The target is a bacterial DUF2695 domain-containing protein, possibly a single domain of it.

Target sequence: MPVVRKREIENLEQLSGEELEAFLDSLPEQQHTISDLIDFVEDELYENECNHSLQYSMRFMMDNRLDFPKLTSWLNENGGYCDCKVMEQIAPIWRAKFGDD

The binder is a 119-residue nanobody, starting from: QVQLQESGGGLVQAGGSLRLSCAASGYVDHFDPMGWYRQAPGKEREFVAAILSDGRPKYADSVKGRFTISRDNAKNTVYLQMNSLKPEDTAVYYCAAVEQADGELTAYWGQGTQVTVSS

Predicted starting complex, target first:
């Protein structure tokens, strides 16, 4: 039976060594692709309001011909069920680990 | 309980055409997007085409210009018109869709339909 647990990325900043490698292997896409998705969504939300869907995330997935069922499930599991939630729930944690530009 | 069901696969000679359909059984509020993937024996599943609820389509480079994706939002059904078929299009074709509802997302896969293109 599934155990209700915190979002997979909640302790991402603390991962290192084998645990980090296992996390990276579990991703639905390459780490840099997920970073690029987050950047794309942020850019779109500068000009547009979130419509409470993954409108811009899906556009990115379609433009890059990604596995949209797999990546969507991953975003949802981590609290990103719409574009503003991707920016609120995923982006800060992700960028703290991978993305000090 | 929602299930996607593909139909329209079969055997066709190179240069021929097939039209695939994928329909949801059960109640679904809203799909966005719907699409198609394919898997040939011994290969990884690959993207073929997808379409957003507003009708915006995307295609893999290998099928662009030959395949056309379309959808009927009222029926939650997606279609793939496959023209100028080549032996390399031989694969099991899978329908995929995401149900987007406020605060909830669910991804669905069909069971697949075989397309075989003979030379």
């Amino acid at each position: 039976m599934p155990v209700v647990r915190k979002r997979e990325i909640e302790n991402l900043e603390q991962l290192s060594g084998e645990e980090l490698e296992a996390f990276l292997d579990s991703l639905p896409e390459q780490q840099h692709t997920i970073s690029d998705l987050i950047d794309f969504v942020e850019d779109e939300l500068y000009e547009n309001e979130c419509n409470h869907s993954l409108q811009y995330s899906m556009r990115f997935m379609m433009d890059n011909r990604l596995d949209f069922p797999k990546l969507t499930s991953w975003l949802n599991e981590n609290g990103g069920y719409c574009d503003c939630k991707v920016m609120e729930q995923i982006a800060p944690i992700w960028r703290a680990k991978f993305g000090d530009d | 309980q929602v299930q996607l069901q593909e139909s329209g696969g079969g055997l066709v000679q190179a240069g021929g055409s097939l039209r695939l359909s994928c329909a949801a059984s059960g109640y679904v509020d809203h799909f966005d997007p719907m699409g198609w993937y394919r898997q040939a024996p011994g290969k990884e599943r690959e993207f073929v085409a997808a379409i957003l609820s507003d009708g915006r389509p995307k295609y893999a480079d290998s099928v662009k210009g030959r395949f056309t994706i379309s959808r009927d939002n009222a029926k939650n059904t997606v279609y793939l018109q496959m023209n100028s078929l080549k032996p390399e299009d031989t694969a099991v074709y899978y329908c995929a869709a995401v149900e987007q509802a406020d605060g909830e997302l669910t991804a669905y896969w069909g069971q697949g339909t075989q397309v075989t293109v003979s030379s």

The site is largely helical. It offers nonpolar side chains (L54, M58, M62, F68, P69), charged ones (R59, D63, R65, D67) and polar ones (S53, T72, N76, Y81). The nanobody meets it with all three CDRs and part of its framework. Numbering is sequential along each chain and follows no antibody scheme.

All structures and binding changes here are computed predictions, not lab measurements. Each step mutates the parent, meaning the best design so far, and is compared with it.

Step 1. The P33E/Y59V/G103F variant looks, in prediction, like a far worse binder than the parent. In the parent, CDR1 residue P33 rests against target M58, M62 and F68, Y59 in CDR2 hydrogen-bonds through its backbone to target R65, and G103 in CDR3 grazes target Y81. The variant cannot be placed reliably. A carboxylate in that nonpolar patch is a plausible cost, but the mutations cannot be separated.

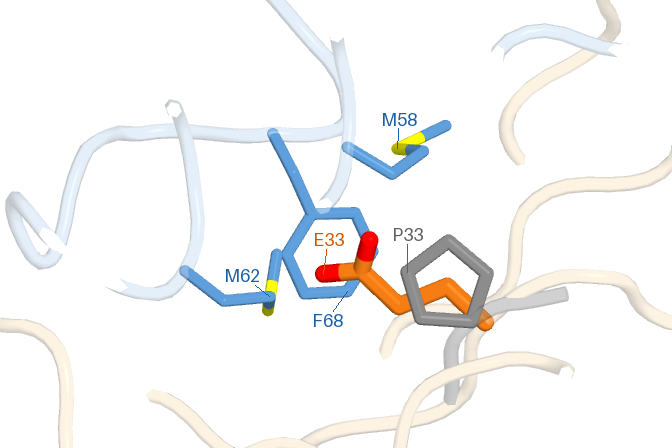
P33E laid onto the parent's pose, with the old side chain in gray, the new one in orange, and target M58, M62 and F68 in blue. Throughout, dashed lines are the polar contacts of just the one model drawn; only those that persist from model to model count as bonds in the text.

Step 2. The mutation is A50L, and the predicted binding call is greatly weakened. A50 in CDR2 lies against target M62 and F68. Leucine suits that chemistry but yields no dependable pose, which suggests there is room for little more than a methyl group.

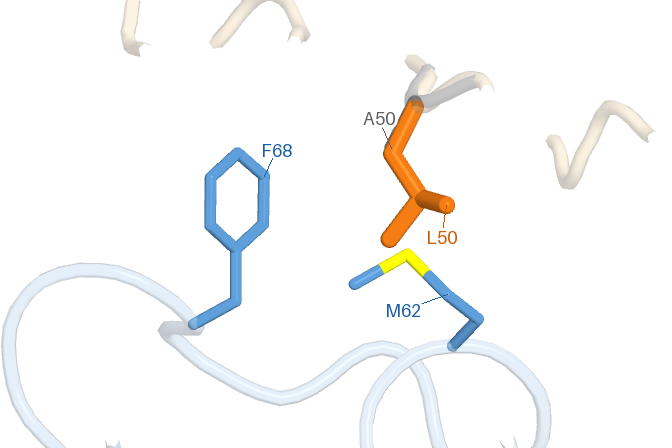
A50L laid onto the parent's pose, beside target M62 and F68.

Step 3. Once A107F is made, the binder is expected to grip the target more loosely than the parent does. A107 in CDR3 touches target P69. The variant's placement is uncertain, but an aromatic ring may be too large for this contact.

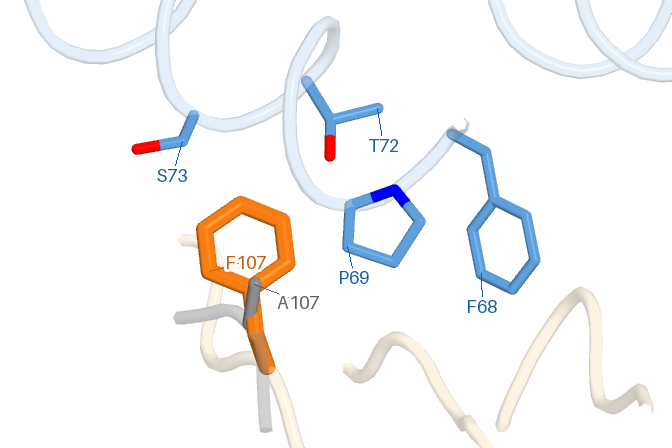
A107F with target F68, P69, T72 and S73.

Step 4. G35I/Q100L/D102S sharply weakens predicted binding. In the parent, G35 in CDR1 just reaches target F68. In CDR3, Q100 hydrogen-bonds to the backbone of target L54, and D102 brushes target H52. No trustworthy complex emerges. Crowding where glycine had no side chain is one possible cause, though no mutation is isolated.

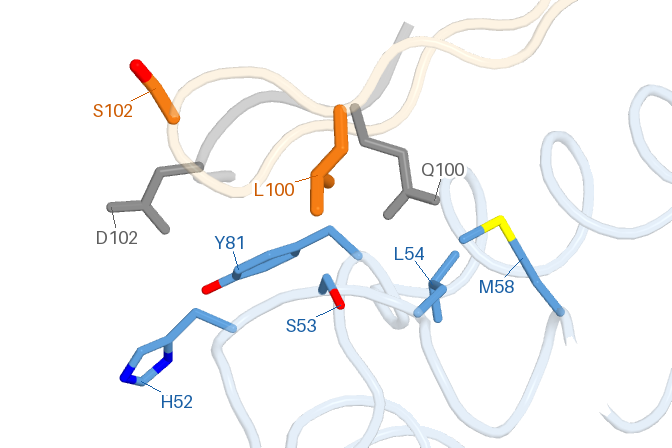
Q100L and D102S with target H52, S53, L54, M58 and Y81.

Step 5. For the K58H variant, the computed strength of binding stays about the same. K58 in CDR2 contacts target M62 and forms a salt bridge with target D63, while histidine keeps only the M62 contact. The bridge appears to contribute little, as is common for charge pairs open to water. The parent keeps K58.

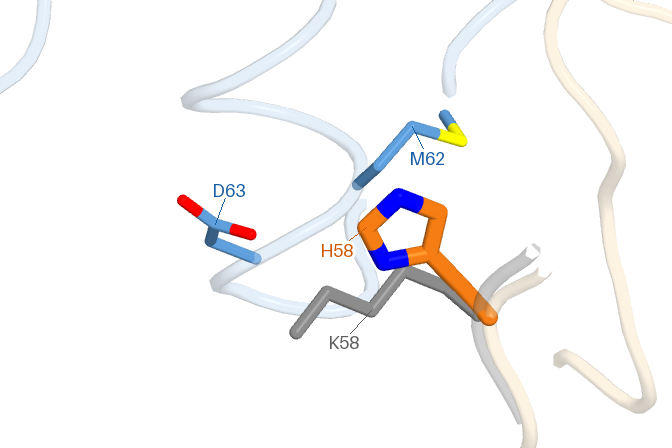
K58H with target M62 and D63.

Step 6. Given D32L/K58F/L105R, predicted binding drops. In the parent, D32 in CDR1 skims target M58, and K58 pairs with target D63. L105 in CDR3 nestles among target L54, T72, N76 and Y81, with a backbone hydrogen bond to N76. A long, charged arginine may fit poorly there, but the pose is uncertain and the other mutations could share the blame.

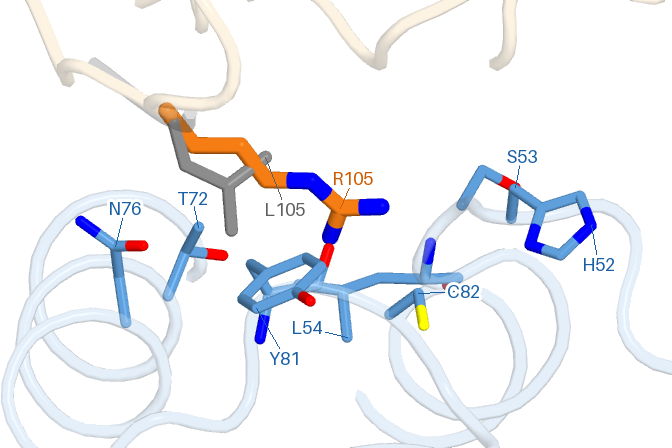
L105R laid onto the parent's pose, near target L54, T72, N76 and Y81.

Step 7. The L105M variant is modelled as a worse binder than the parent. Leucine's contacts with target L54, T72, N76 and Y81 give way to an unresolved arrangement. Methionine is also nonpolar, so its longer, more flexible, unbranched shape is the likelier problem.

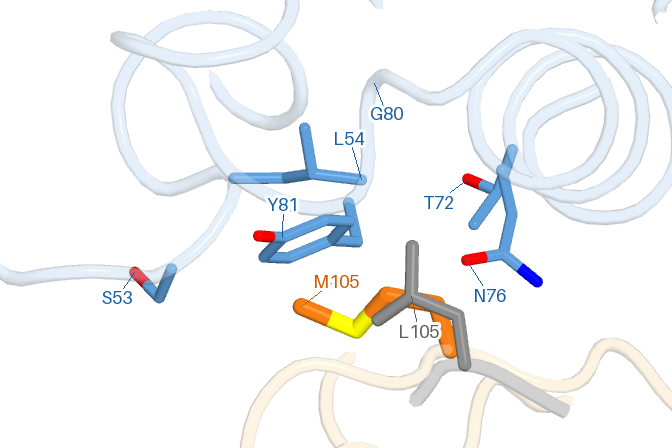
L105M with target L54, T72, N76 and Y81.

Step 8. For mutation L105V, the predicted binding call is improved. Valine meets the same target residues, L54, T72, N76 and Y81, and keeps the backbone hydrogen bond to N76. The contacts therefore do not explain the gain. A compact, beta-branched side chain may fit more easily or steady the loop. This variant becomes the parent.

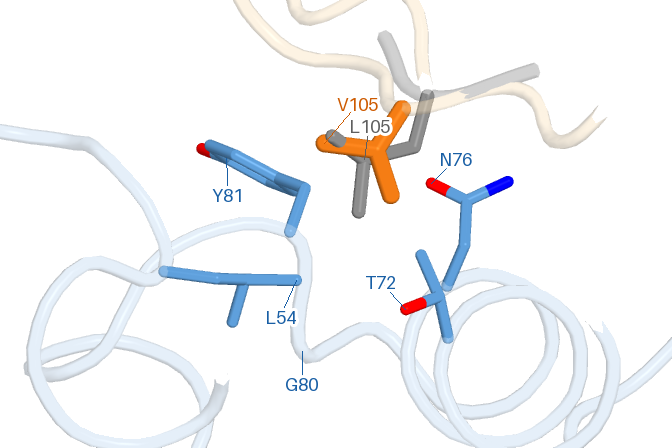
L105V with target L54, T72, N76 and Y81.

Step 9. Once P33I is made, the binder is predicted to hold the target more tightly. Isoleucine touches target M58 and F68, as proline does in the current parent. Nearby, binder D32, A50 and R56 gain contact with target M58, F68 and M62, respectively. Binder K58 loses its salt bridge to target D63, and V105 leaves target T72. Replacing the rigid proline may help CDR1 and CDR2 settle onto the nonpolar patch. The parent now carries P33I/L105V.

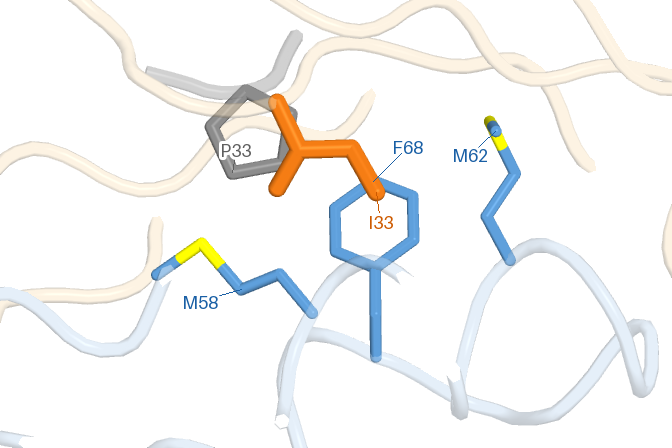
P33I with target M58, M62 and F68.

Step 10. I33V/R56V/G103I greatly weakens modelled binding. V33 keeps target F68 but trades M58 for M62. In CDR2, R56 touches target M62 and sits near the like-charged R59, whereas V56 makes no lasting contact. I103 now leans on target Y81. Elsewhere, binder K58 leaves target R65 and regains its bridge to D63, and binder V98 loses target M58. Thinner coverage of M58 may outweigh the gains, but no single mutation can be blamed.

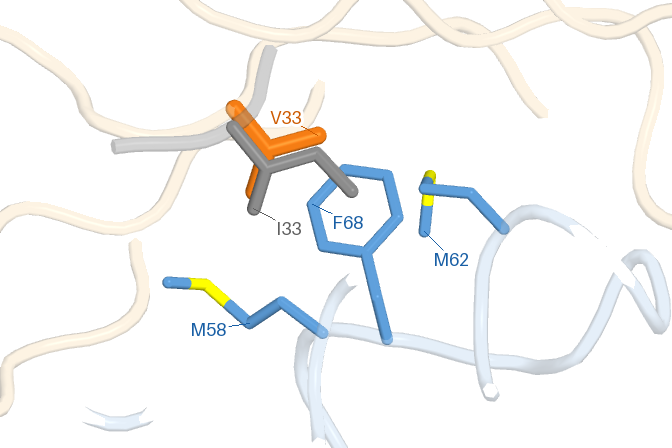
I33V with target M58, M62 and F68.

Step 11. For the Q100I variant, predicted binding strength holds roughly steady. Glutamine touches target S53 and hydrogen-bonds to the backbones of L54 and Y81, while isoleucine lies against S53, L54 and M58. Binder V105 regains target T72, and V98 loses target M58. Nonpolar contact seems to offset the lost hydrogen bonds. The parent is unchanged.

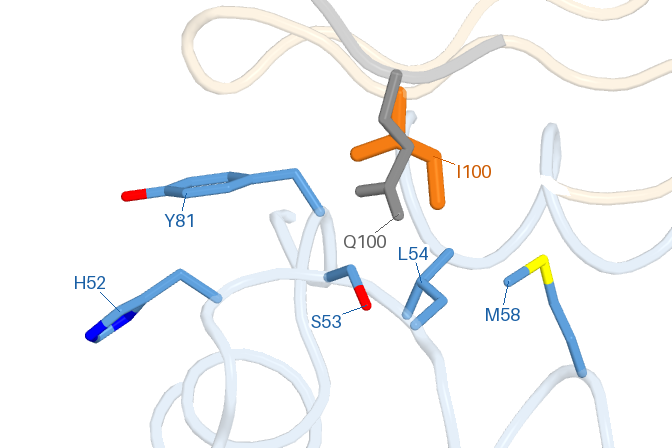
Q100I with target H52, S53, L54, M58 and Y81.

Step 12. With A96I, computed binding falls steeply. A96, at the base of CDR3, sits against target F68 and P69. The variant finds no convincing pose, probably because isoleucine needs more space than this close approach allows.

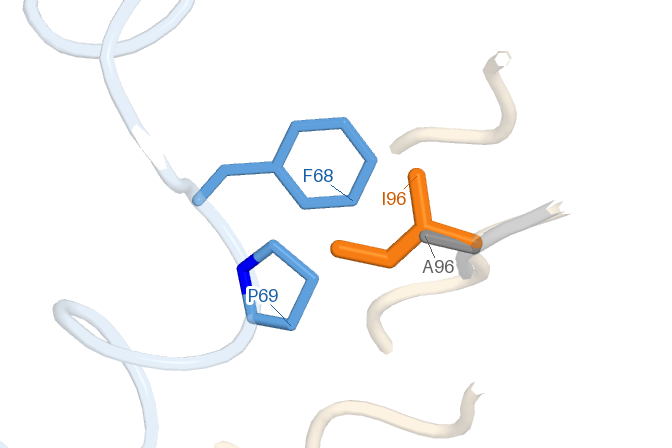
A96I laid onto the parent's pose, beside target F68 and P69.

Step 13. The A97L variant is predicted to be a worse binder than the parent. A97 in CDR3 only grazes target F68. Leucine makes no consistent target contact, and neighbouring A96 loses target P69. The added bulk may act indirectly, by shifting the base of the loop.

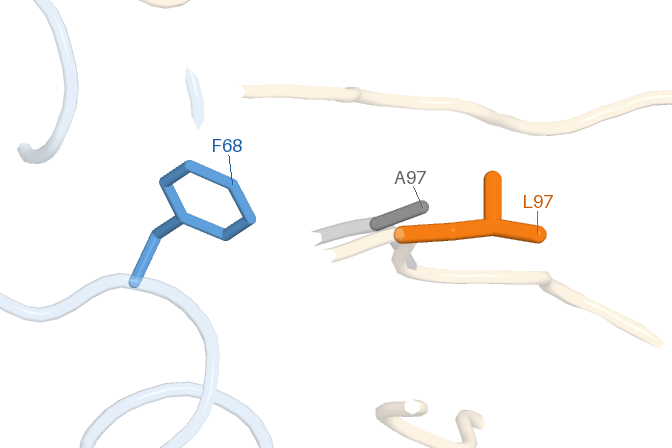
A97L with target F68.

Step 14. The mutations are L52E/V105D/A107I, and the computed binding call is much weakened. In the parent, L52 in CDR2 covers target M62, V105 meets target L54, N76 and Y81, and A107 abuts target P69. The variant cannot be positioned with confidence. Placing carboxylates against nonpolar surface could be costly, as could enlarging position 107, and these effects are not separated.

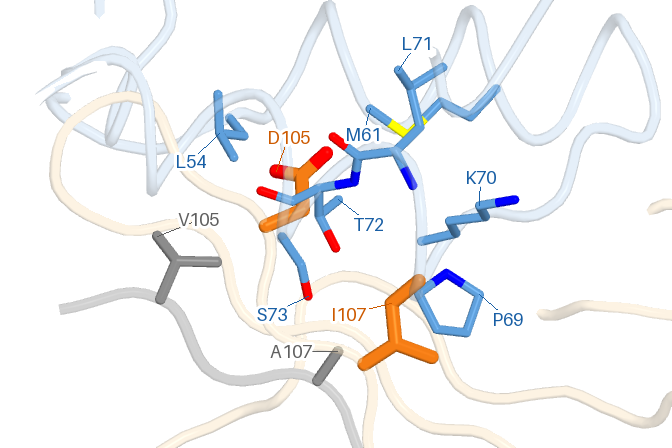
V105D and A107I laid onto the parent's pose, near target L54, P69, T72 and S73.

Step 15. Once Y59S/V98K/V105I is made, the expected grip is far looser than the parent's. Before mutation, V98 in CDR3 contacts target M58, F68 and T72, while the backbones of Y59 and V105 hydrogen-bond to target R65 and N76, respectively. The new contacts are uncertain. Burying lysine near F68 is a reasonable suspect, though the smaller residue at 59 or the larger one at 105 may also matter.

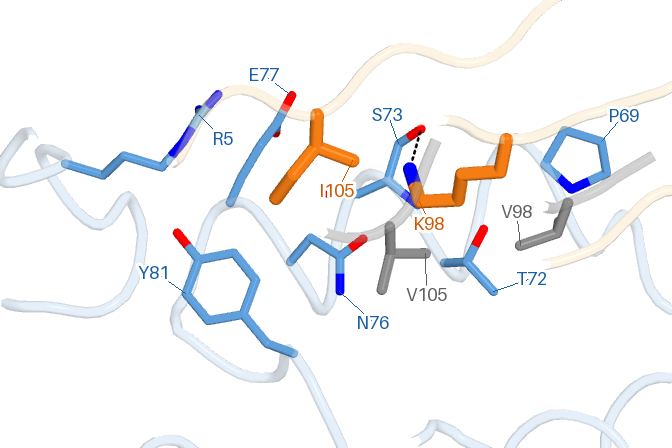
V98K and V105I with target P69, T72, S73, N76 and Y81.

Step 16. R56Y/P57T/Q100I strengthens predicted binding. Y56 keeps the contact with target M62, lies against R59 where arginine brought a like charge, and hydrogen-bonds to D63. T57 in CDR2, like proline before it, hardly reaches M62. I100 again exchanges hydrogen bonds for contact along target S53, L54 and M58.

Elsewhere, binder D32 gains a hydrogen bond to target S53, L52 reaches target M58, and V105 regains target T72 while leaving L54. Binder K58 and V98 lose contact with target R65 and M58, respectively. Q100I alone is about neutral, so the gain seems to need the CDR2 changes. Tyrosine offers the clearest chemical explanation, but it is not tested alone. All three mutations are carried forward.

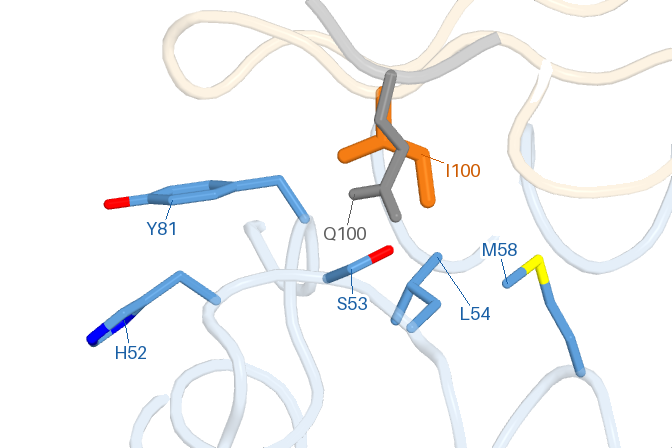
Q100I with target H52, S53, L54, M58 and Y81.

Step 17. For the V98Q variant, modelled binding strength shrinks sharply. Valine touches target F68 and T72, and glutamine keeps only F68. Binder D32 loses its hydrogen bond to target S53, and A50 and I100 lose target F68 and L54, respectively. Binder V105 recovers target L54 and its backbone hydrogen bond to N76. A longer, polar side chain beside F68 appears to disturb packing across the CDRs, and the parent keeps V98.

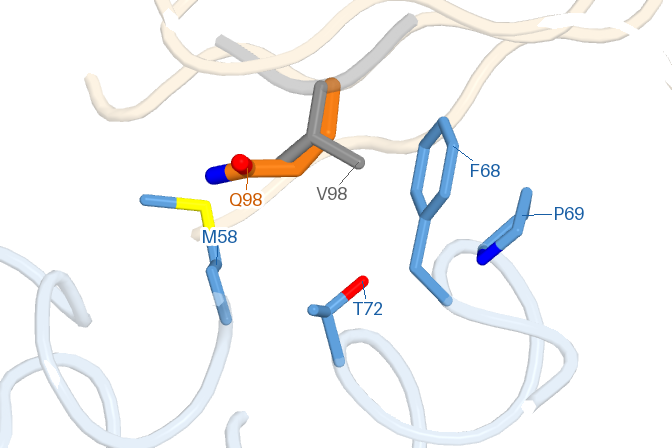
V98Q with target M58, F68, P69 and T72.

The best design overall comes from step 16. It carries P33I/R56Y/P57T/Q100I/L105V and is predicted to bind far better than the start, with a confidently modelled interface.

Final sequence: QVQLQESGGGLVQAGGSLRLSCAASGYVDHFDIMGWYRQAPGKEREFVAAILSDGYTKYADSVKGRFTISRDNAKNTVYLQMNSLKPEDTAVYYCAAVEIADGEVTAYWGQGTQVTVSS

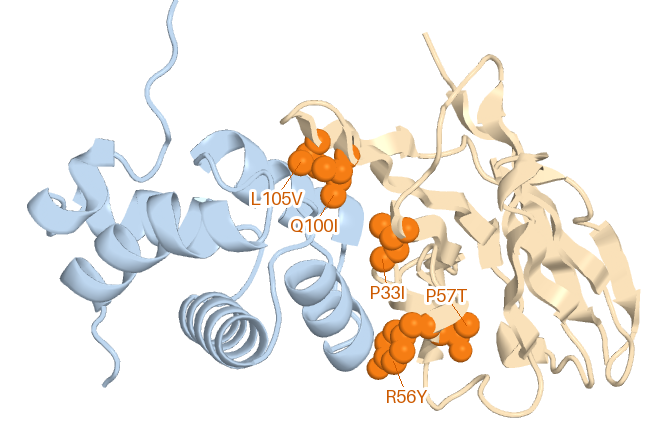
The final complex, with the target in pale blue, the binder in pale orange and the side chains that differ from the start as orange spheres.

The predictions favor a binder that covers target M58, M62, F68 and P69 with closely fitting nonpolar side chains. On the binder, that means isoleucine at 33, valine at 98 and alanine at 50, 96 and 107, with L52 lying across the target methionines. At 105, facing target T72, N76 and Y81, valine ranks above leucine and leucine above methionine. Tyrosine at 56 appears to suit target R59 and D63, at least alongside T57 and I100. Position 100 accepts glutamine or isoleucine, and 58 accepts lysine or histidine.

The framework also contributes contacts, though none is tested by mutation. Binder Y37 hydrogen-bonds to the target backbone at L66 and F68, R45 and D61 form salt bridges with target D67 and R65, and F47 and W109 rest on target R65 and P69.

The predictions disfavor extra bulk at binder positions 50, 96, 97 and 107, and a longer polar side chain at 98. Charges at 33, 52, 98 and 105 also look best avoided, although each appears only together with other mutations.